# Reading a Nanobody Interface, One Replacement at a Time

The target is a cytosolic protein from Bacillus, and the binder is a nanobody.

Target sequence: MSVLQKIQGFFSTHAETSDRHPVDELKSRYYKATAKQALEAVLDTLEGLDGCTVISVSEERGEVNAEAKKPRKSFVVATVVSVRPFETAVDFNVSTETFLPTDFGSSRGMVSTFYKELDRKLTKAKPNN

Starting nanobody sequence: QVQLQESGGGLVQAGGSLRLSCTASGRTSSIRKMGWFRQAPGKDREFVAAIRWKSGYTDNAGSVKGRFTISRDNAKNTVYLQMNSLKPEDTAVYYCAAAERGAFFDNEEAPYWGQGTQVTVSS

Predicted starting complex, target first:
Amino acid sequence: MSVLQKIQGFFSTHAETSDRHPVDELKSRYYKATAKQALEAVLDTLEGLDGCTVISVSEERGEVNAEAKKPRKSFVVATVVSVRPFETAVDFNVSTETFLPTDFGSSRGMVSTFYKELDRKLTKAKPNN
Amino acid sequence: QVQLQESGGGLVQAGGSLRLSCTASGRTSSIRKMGWFRQAPGKDREFVAAIRWKSGYTDNAGSVKGRFTISRDNAKNTVYLQMNSLKPEDTAVYYCAAAERGAFFDNEEAPYWGQGTQVTVSS
Repeated sequence: MSVLQKIQGFFSTHAETSDRHPVDELKSRYYKATAKQALEAVLDTLEGLDGCTVISVSEERGEVNAEAKKPRKSFVVATVVSVRPFETAVDFNVSTETFLPTDFGSSRGMVSTFYKELDRKLTKAKPNN
Repeated sequence: QVQLQESGGGLVQAGGSLRLSCTASGRTSSIRKMGWFRQAPGKDREFVAAIRWKSGYTDNAGSVKGRFTISRDNAKNTVYLQMNSLKPEDTAVYYCAAAERGAFFDNEEAPYWGQGTQVTVSS
């Protein structure tokens, strides 16, 4: 986890999660759930967010696209991928619509909020197994 | 408080169709998901279909996929279950359910249930 990478993430207009993300808060999270259960929890999370509208859902691709209007207009893509029969990874890609070179951490804050809500709805899988 | 009223059950021949309705009343603005469960004599209650209120996303049990369609009318606070190509094994009491959080079985709250409507499919 590089200090430079943390600074760059704060001064960007998007946040994307991944397994090896240098910022712990943006590492992919795994849940003890089927892909369908995880997709349901993602939909519940996004639908519960004020100003957020789900645009499309692809169960086949494990993908949900949404638009959030608060605090700024943002585009959210959530993906669910089953890695074992009862273990599913959930990832987010959030992009804030702005002509500025930064969104002041807004996209990263939204990812953190989404994962906090998912953790309430699902049981996290242990990272080491 | 949410109250659910089912209607549309009855006797139908195999291969026929029925449409169930469930109307919610009371504090309905908090409902996030509605759906249908069924219970045949001597069996556990099983999931049939659900629809999310805002997005309209639907989920059907595998045993009824392609035959049953759930839909909603938000203005009437009503969900429908269109049941086509009915089989004798679809005979059951059908219960409407509503969830305020988005899962029917949440750690913090149970779903609301209707009283049920009988569907009987004769051969």

The structures and effects below all come from a structure prediction model's view of the interface; none has been confirmed by experiment. Residues are numbered sequentially along each chain.

## K33A

The starting nanobody is the first working design. Its K33, in CDR1, forms a salt bridge with E40 on a target helix. What happens to predicted binding when this lysine becomes alanine?

Result: Predicted binding is reduced, so K33 stays. The model no longer places the variant confidently, so no new contacts can be read. Alanine is small and uncharged and cannot pair with E40, which probably accounts for the loss.

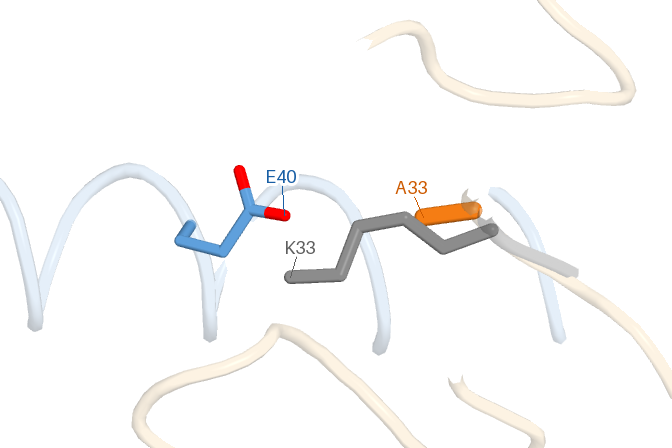
K33A in close-up, with the old side chain gray, the new one orange and target residue E40 blue. In every panel, a dashed line is a polar contact in that particular model; only those that persist from model to model count as bonds in the text.

## S55R

Binder S55, in CDR2, hydrogen-bonds to target E47 through both its backbone and its side chain. Arginine is much larger and positively charged, and E47 is acidic. Does the swap help?

Result: It is predicted to impair binding, and the working design is unchanged. The variant has no reliable modelled position. Opposite charge alone is evidently not enough here; the likely problem is bulk where a small residue fits.

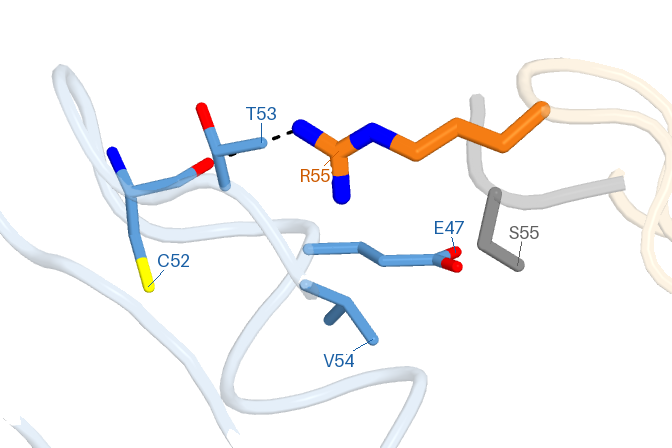
S55R beside target residues E47, C52, T53 and V54.

## K33N/S55G/G102R

Three replacements come together. K33 pairs with E40, S55 hydrogen-bonds to E47, and G102, in CDR3, only grazes target D44. How does the combination fare?

Result: The modelled interaction gets weaker, and none of the three is kept. The variant's placement is too uncertain to show new contacts. Asparagine lacks lysine's charge and glycine lacks serine's hydroxyl, so lost polar contacts may contribute, but the trial cannot divide the blame.

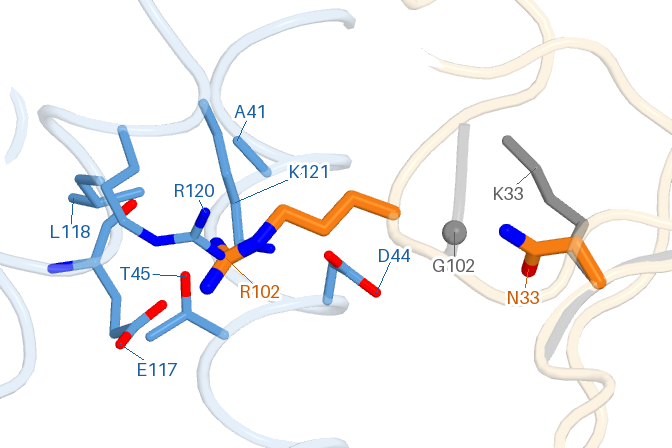
G102R and K33N, laid onto the earlier design's pose, near target residues including D44, E117, R120 and K121.

## P111D

P111 lies late in CDR3 and has no steady contact with the target. Can a change from proline to aspartate matter there?

Result: Yes, predicted binding is improved, and P111D joins the working design. D111 still makes no steady target contact, but F104, elsewhere in CDR3, now packs against target Q37. The benefit may be indirect, through the loop, though the contacts do not prove it.

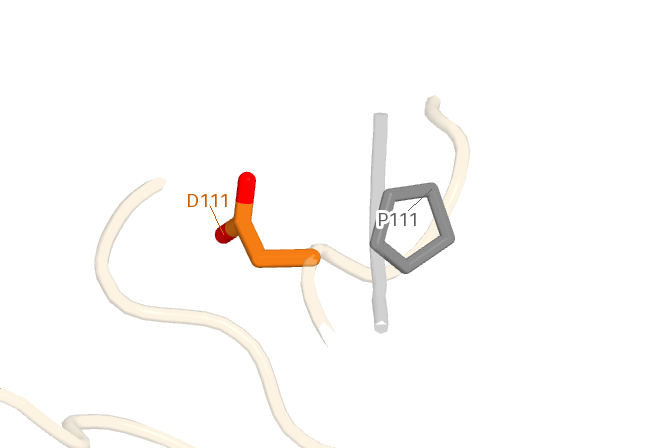
P111D in close-up, where no target residue is close enough to be drawn.

## N107E

N107 is another CDR3 residue without a steady target contact. Glutamate adds a negative charge. Does the prediction respond?

Result: Predicted binding is essentially unchanged, and N107 is retained. E107 makes no steady contact either. Binder Y57 gains a hydrogen bond to target K36, but that brings no visible advantage.

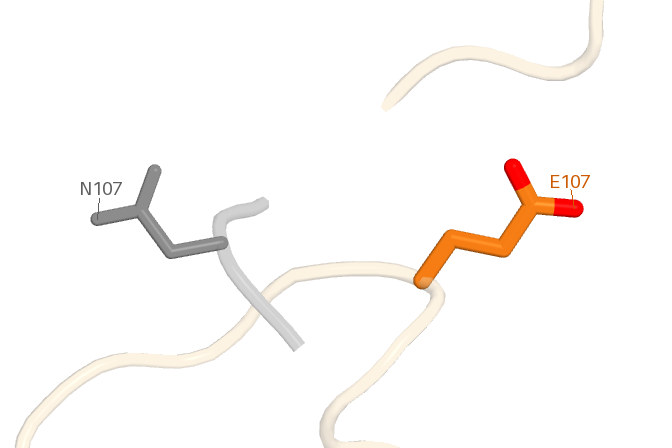
N107E in close-up, with the old binder laid onto the new pose and no target residue close enough to be drawn.

## F104N

In the working design, F104 packs on target Q37 and E40. Asparagine is smaller and polar, with no aromatic ring. What does the exchange cost or bring?

Result: There is a predicted loss, and F104 stays. N104 scarcely reaches Q37. Binder D106 gains a salt bridge with K36 and R52 a hydrogen bond to the backbone of E40, while R52's packing on D44 and S55's backbone hydrogen bond to E47 disappear. The new polar contacts probably do not make up for the lost aromatic surface.

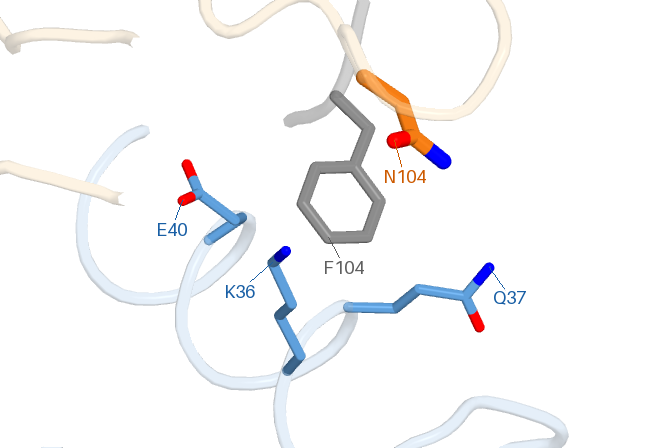
F104N near target residues K36, Q37 and E40.

## R52Y

Binder R52, in CDR2, forms salt bridges with three acidic target residues, E40, D44 and E47, and packs on L43, D44 and E47. Could tyrosine, large but uncharged, take over?

Result: The modelled interaction becomes far weaker, and R52 is kept. The model finds no dependable position for the variant. Tyrosine can offer packing but not a positive charge, and that charge is probably what this acidic patch needs.

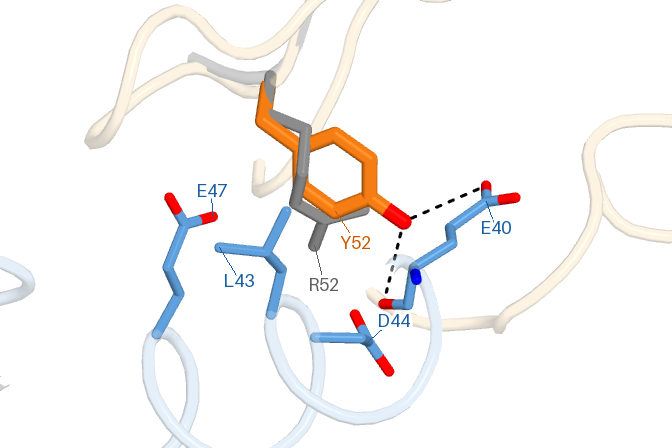
R52Y beside target residues E40, L43, D44 and E47.

## S55E

S55 still makes its two kinds of hydrogen bond to E47, and now also packs on target V54. How would a glutamate sit here?

Result: Very poorly, by prediction: binding is sharply reduced and S55 remains. The variant's placement is unreliable. Glutamate is larger than serine and shares E47's negative charge, so crowding, with repulsion added, is a reasonable inference.

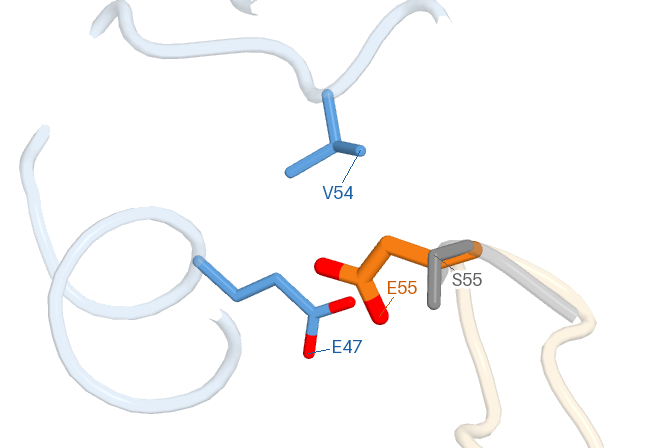
S55E, laid onto the earlier design's pose, near target residues E47 and V54.

## K33R/Y57F/F104Y

Each replacement is conservative. K33 pairs with E40; Y57, in CDR2, packs on L43 and V57 and hydrogen-bonds to E59; F104 packs on Q37 and E40. Is similarity enough?

Result: No, predicted binding is reduced, and the working design stands. R33 keeps the salt bridge with E40, and F57 keeps its packing but not its hydrogen bond. Y104 packs on Q37 but no longer on E40. R52 also gains a hydrogen bond to the backbone of E40. With three changes at once, the source of the loss is unresolved.

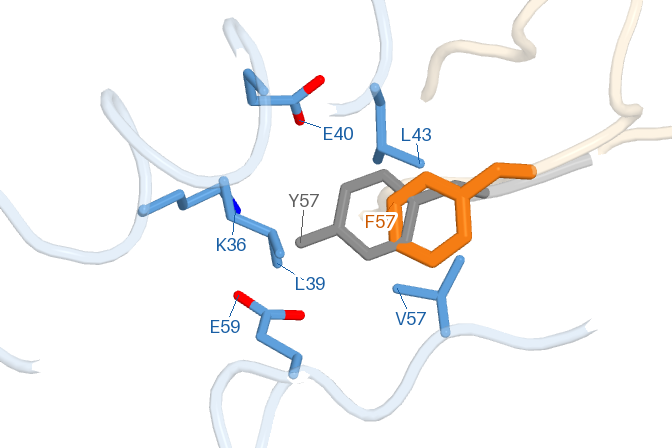
Y57F, one of the three replacements, near target residues K36, L39, E40, L43, V57 and E59.

## S55F/D59Y/G102F

This variant adds three aromatic rings. S55 hydrogen-bonds to E47 and packs on V54; D59, in CDR2, pairs with K36 but lies near the like-charged E40; G102 only brushes D44. Does more surface mean better predicted binding?

Result: It is predicted to impair binding, so all three are dropped. F55 packs on L43, E47 and V54; Y59 packs on and hydrogen-bonds to E40; F102 packs on E40, A41 and D44. Yet the K36 salt bridge, the hydrogen bonds of S55, R32's salt bridge with D44 and Y57's hydrogen bond to E59 are gone. Added packing probably fails to repay the lost polar contacts.

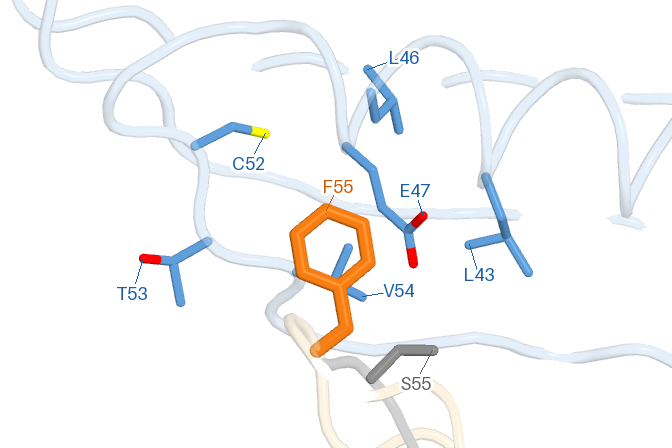
S55F, one of the three replacements, near target residues L43, L46, E47, C52, T53 and V54.

## R52V

R52 again faces E40, D44 and E47 with its salt bridges, and packs on L43, D44 and E47. What if the side chain is small and greasy?

Result: A large predicted loss follows, and R52 is kept. No confident placement emerges. Like tyrosine, valine carries no positive charge, which fits the idea that charge is essential at this position.

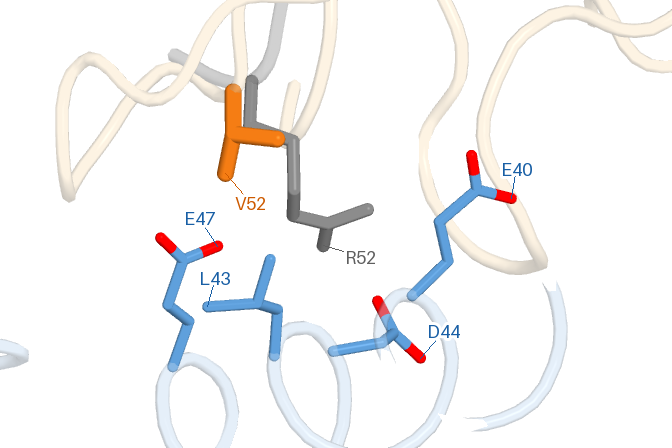
R52V beside target residues E40, L43, D44 and E47.

## K54N

Binder K54, in CDR2, packs on E47, and its side chain hydrogen-bonds to that residue's backbone. Can the shorter, neutral asparagine do the same work?

Result: Predicted binding is reduced, and K54 remains. N54 still packs on E47 but loses the hydrogen bond, and R32's salt bridge with D44 also goes. Asparagine is probably too short, or misses the charge, beside an acidic residue.

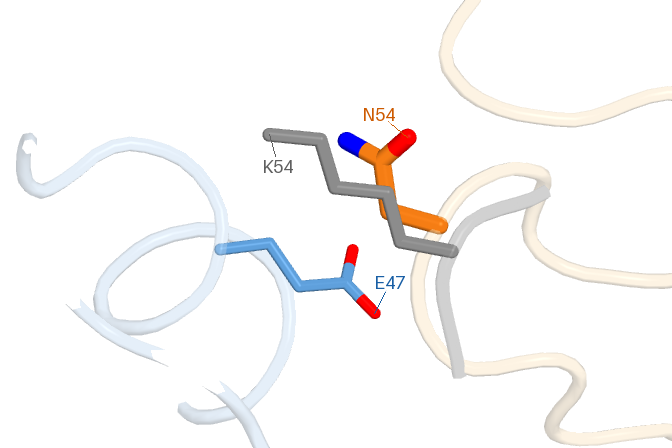
K54N near target residue E47.

## K54R

Same position, same contacts with E47, but arginine keeps the positive charge and the length. Does it differ from lysine?

Result: Hardly; the modelled interaction holds level, and K54 is retained. R54 still packs on E47 and hydrogen-bonds to its backbone, and also to that of C52. Y57 gains a hydrogen bond to K36. A long, positive side chain seems to be the shared requirement.

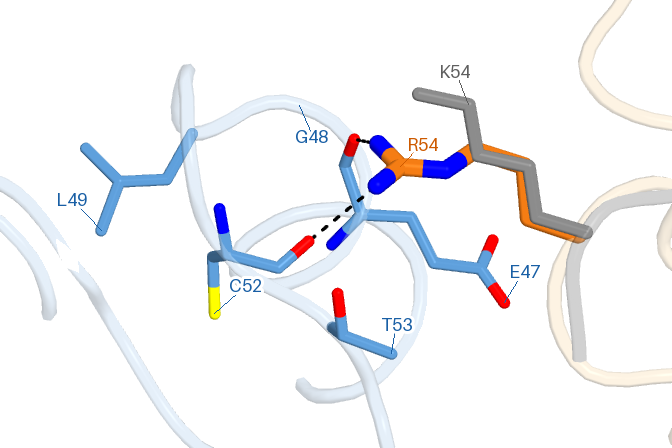
K54R near target residues E47, G48, L49, C52 and T53.

## Y57F

Y57 packs on L43 and V57 and hydrogen-bonds to E59. Phenylalanine removes only the hydroxyl. How much does that group matter?

Result: Little, it seems: predicted binding stays about the same, and Y57 is kept. F57 loses the hydrogen bond but packs on L39, E40, L43, V57 and E59, while R52 loses its salt bridge with E40. Wider aromatic packing may offset the lost polar contacts.

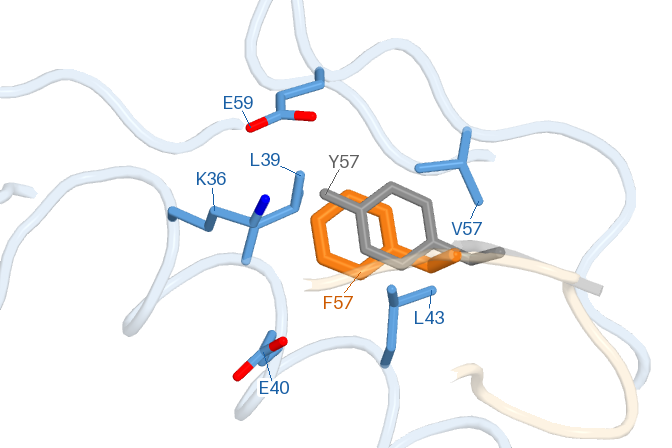
Y57F near target residues K36, L39, E40, L43, V57 and E59.

## K54L/Y57R/D59E

Three CDR2 positions change together. K54 contacts E47, Y57 packs on L43 and V57 and hydrogen-bonds to E59, and D59 pairs with K36. What remains of the interface?

Result: The modelled interaction weakens severely, and nothing is carried forward. The variant cannot be placed with confidence. Leucine gives up the charge at 54 and arginine the aromatic ring at 57, both plausible causes, while D59E keeps its charge. Their separate shares are unknown.

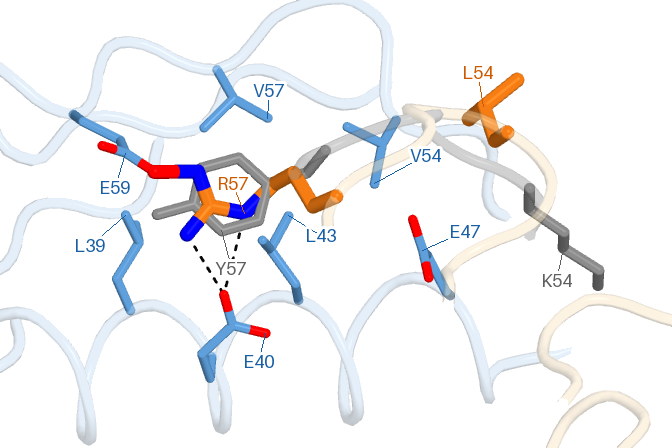
Y57R and K54L near target residues L39, E40, L43, E47, V54, V57 and E59.

## A110F

A110, in CDR3, has no steady target contact. Does a large aromatic ring here change anything?

Result: It does, with a large predicted gain, and A110F joins the working design. F110 itself makes no steady target contact. Instead A103 packs on D44, F104 adds A41, and F105 packs on E40, even as K33 and R52 lose their salt bridges with E40. The bulky ring may act by reshaping CDR3.

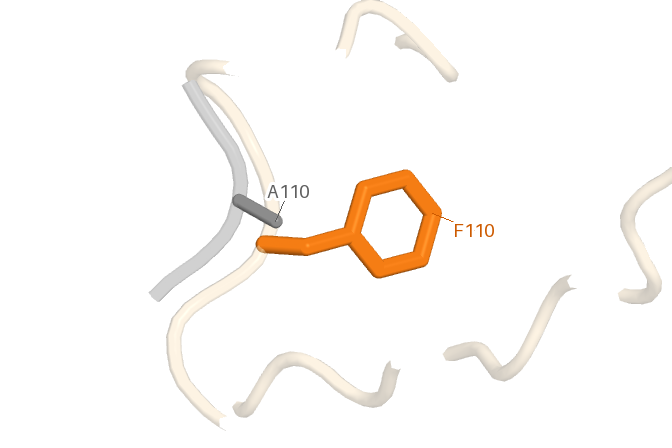
A110F in close-up, where no target residue is close enough to be drawn.

## R32I/W53L/N107D

R32, in CDR1, forms a salt bridge with D44 and hydrogen-bonds to its backbone. W53, in CDR2, and N107 have no steady target contact. Can the design spare that arginine?

Result: In this combination, yes: predicted binding is improved, and all three replacements are adopted. I32 merely grazes D44, L53 and D107 stay without steady contacts, and Y57 stops packing on L39. The contacts do not explain the gain, and no single replacement can be credited.

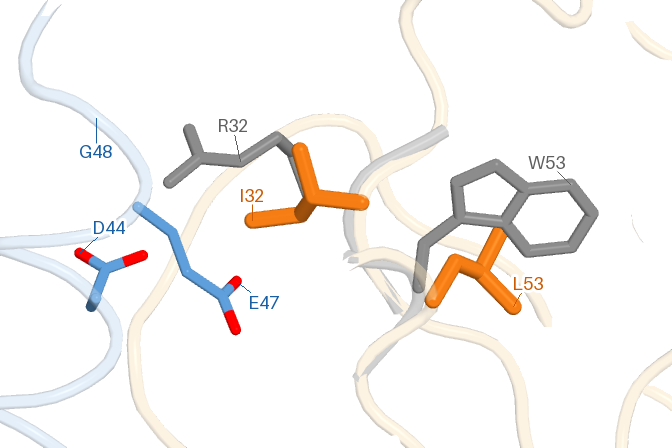
R32I and W53L near target residues D44, E47 and G48.

## S55K

S55 hydrogen-bonds to E47 through backbone and side chain, and packs on V54. Would lysine, opposite in charge to E47, do better?

Result: Predicted binding drops steeply, and S55 is kept. The model gives no trustworthy placement. As with arginine and glutamate, a long side chain probably does not fit, whatever its charge.

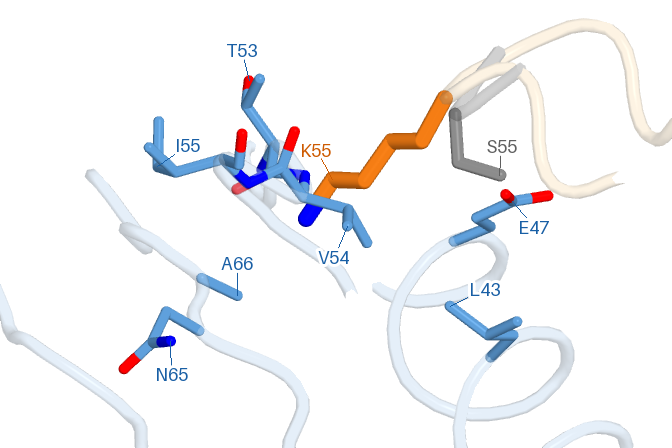
S55K, laid onto the earlier design's pose, near target residues including L43, E47, V54 and N65.

## The final design

The last working design is the overall best, with a large predicted gain over the start. It carries R32I, W53L, N107D, A110F and P111D.

Final nanobody sequence: QVQLQESGGGLVQAGGSLRLSCTASGRTSSIIKMGWFRQAPGKDREFVAAIRLKSGYTDNAGSVKGRFTISRDNAKNTVYLQMNSLKPEDTAVYYCAAAERGAFFDDEEFDYWGQGTQVTVSS

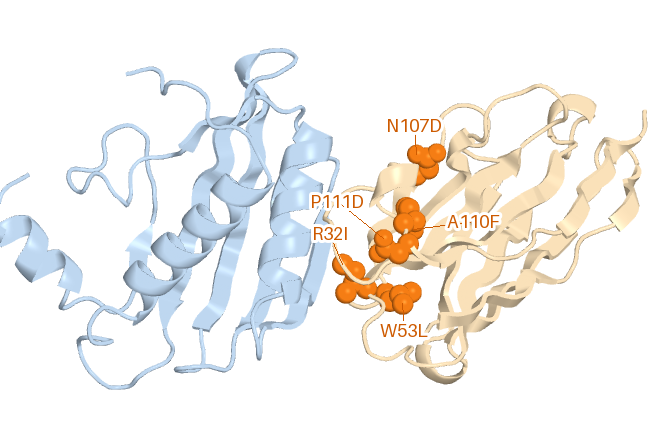
The whole final complex, with the target pale blue, the binder pale orange and the side chains that differ from the start as orange spheres.

## What this target wants from a binder

The predictions favor a CDR2 that meets the acidic helix face of E40, D44 and E47. Position 52 wants arginine; both uncharged replacements are predicted to be very costly. Position 54 wants a long, positive side chain, lysine or arginine. Position 55 wants serine, small and able to hydrogen-bond; avoid long side chains of either charge. Position 57 suits an aromatic ring, with or without the hydroxyl. Aspartate at 59 pairs with K36, but it was changed only in combinations, so its own value is less certain.

In CDR3, the predictions favor phenylalanine at 104, packing on Q37, E40 and A41. Positions 110 and 111 show that residues without target contacts can still matter. Bulk at 102 appears only in weaker combinations, so it is doubtful rather than excluded.

CDR1 depends more on context. Losing K33 hurts the starting design, yet its salt bridge is absent from later, stronger predictions. R32 proves replaceable, but only alongside two other changes.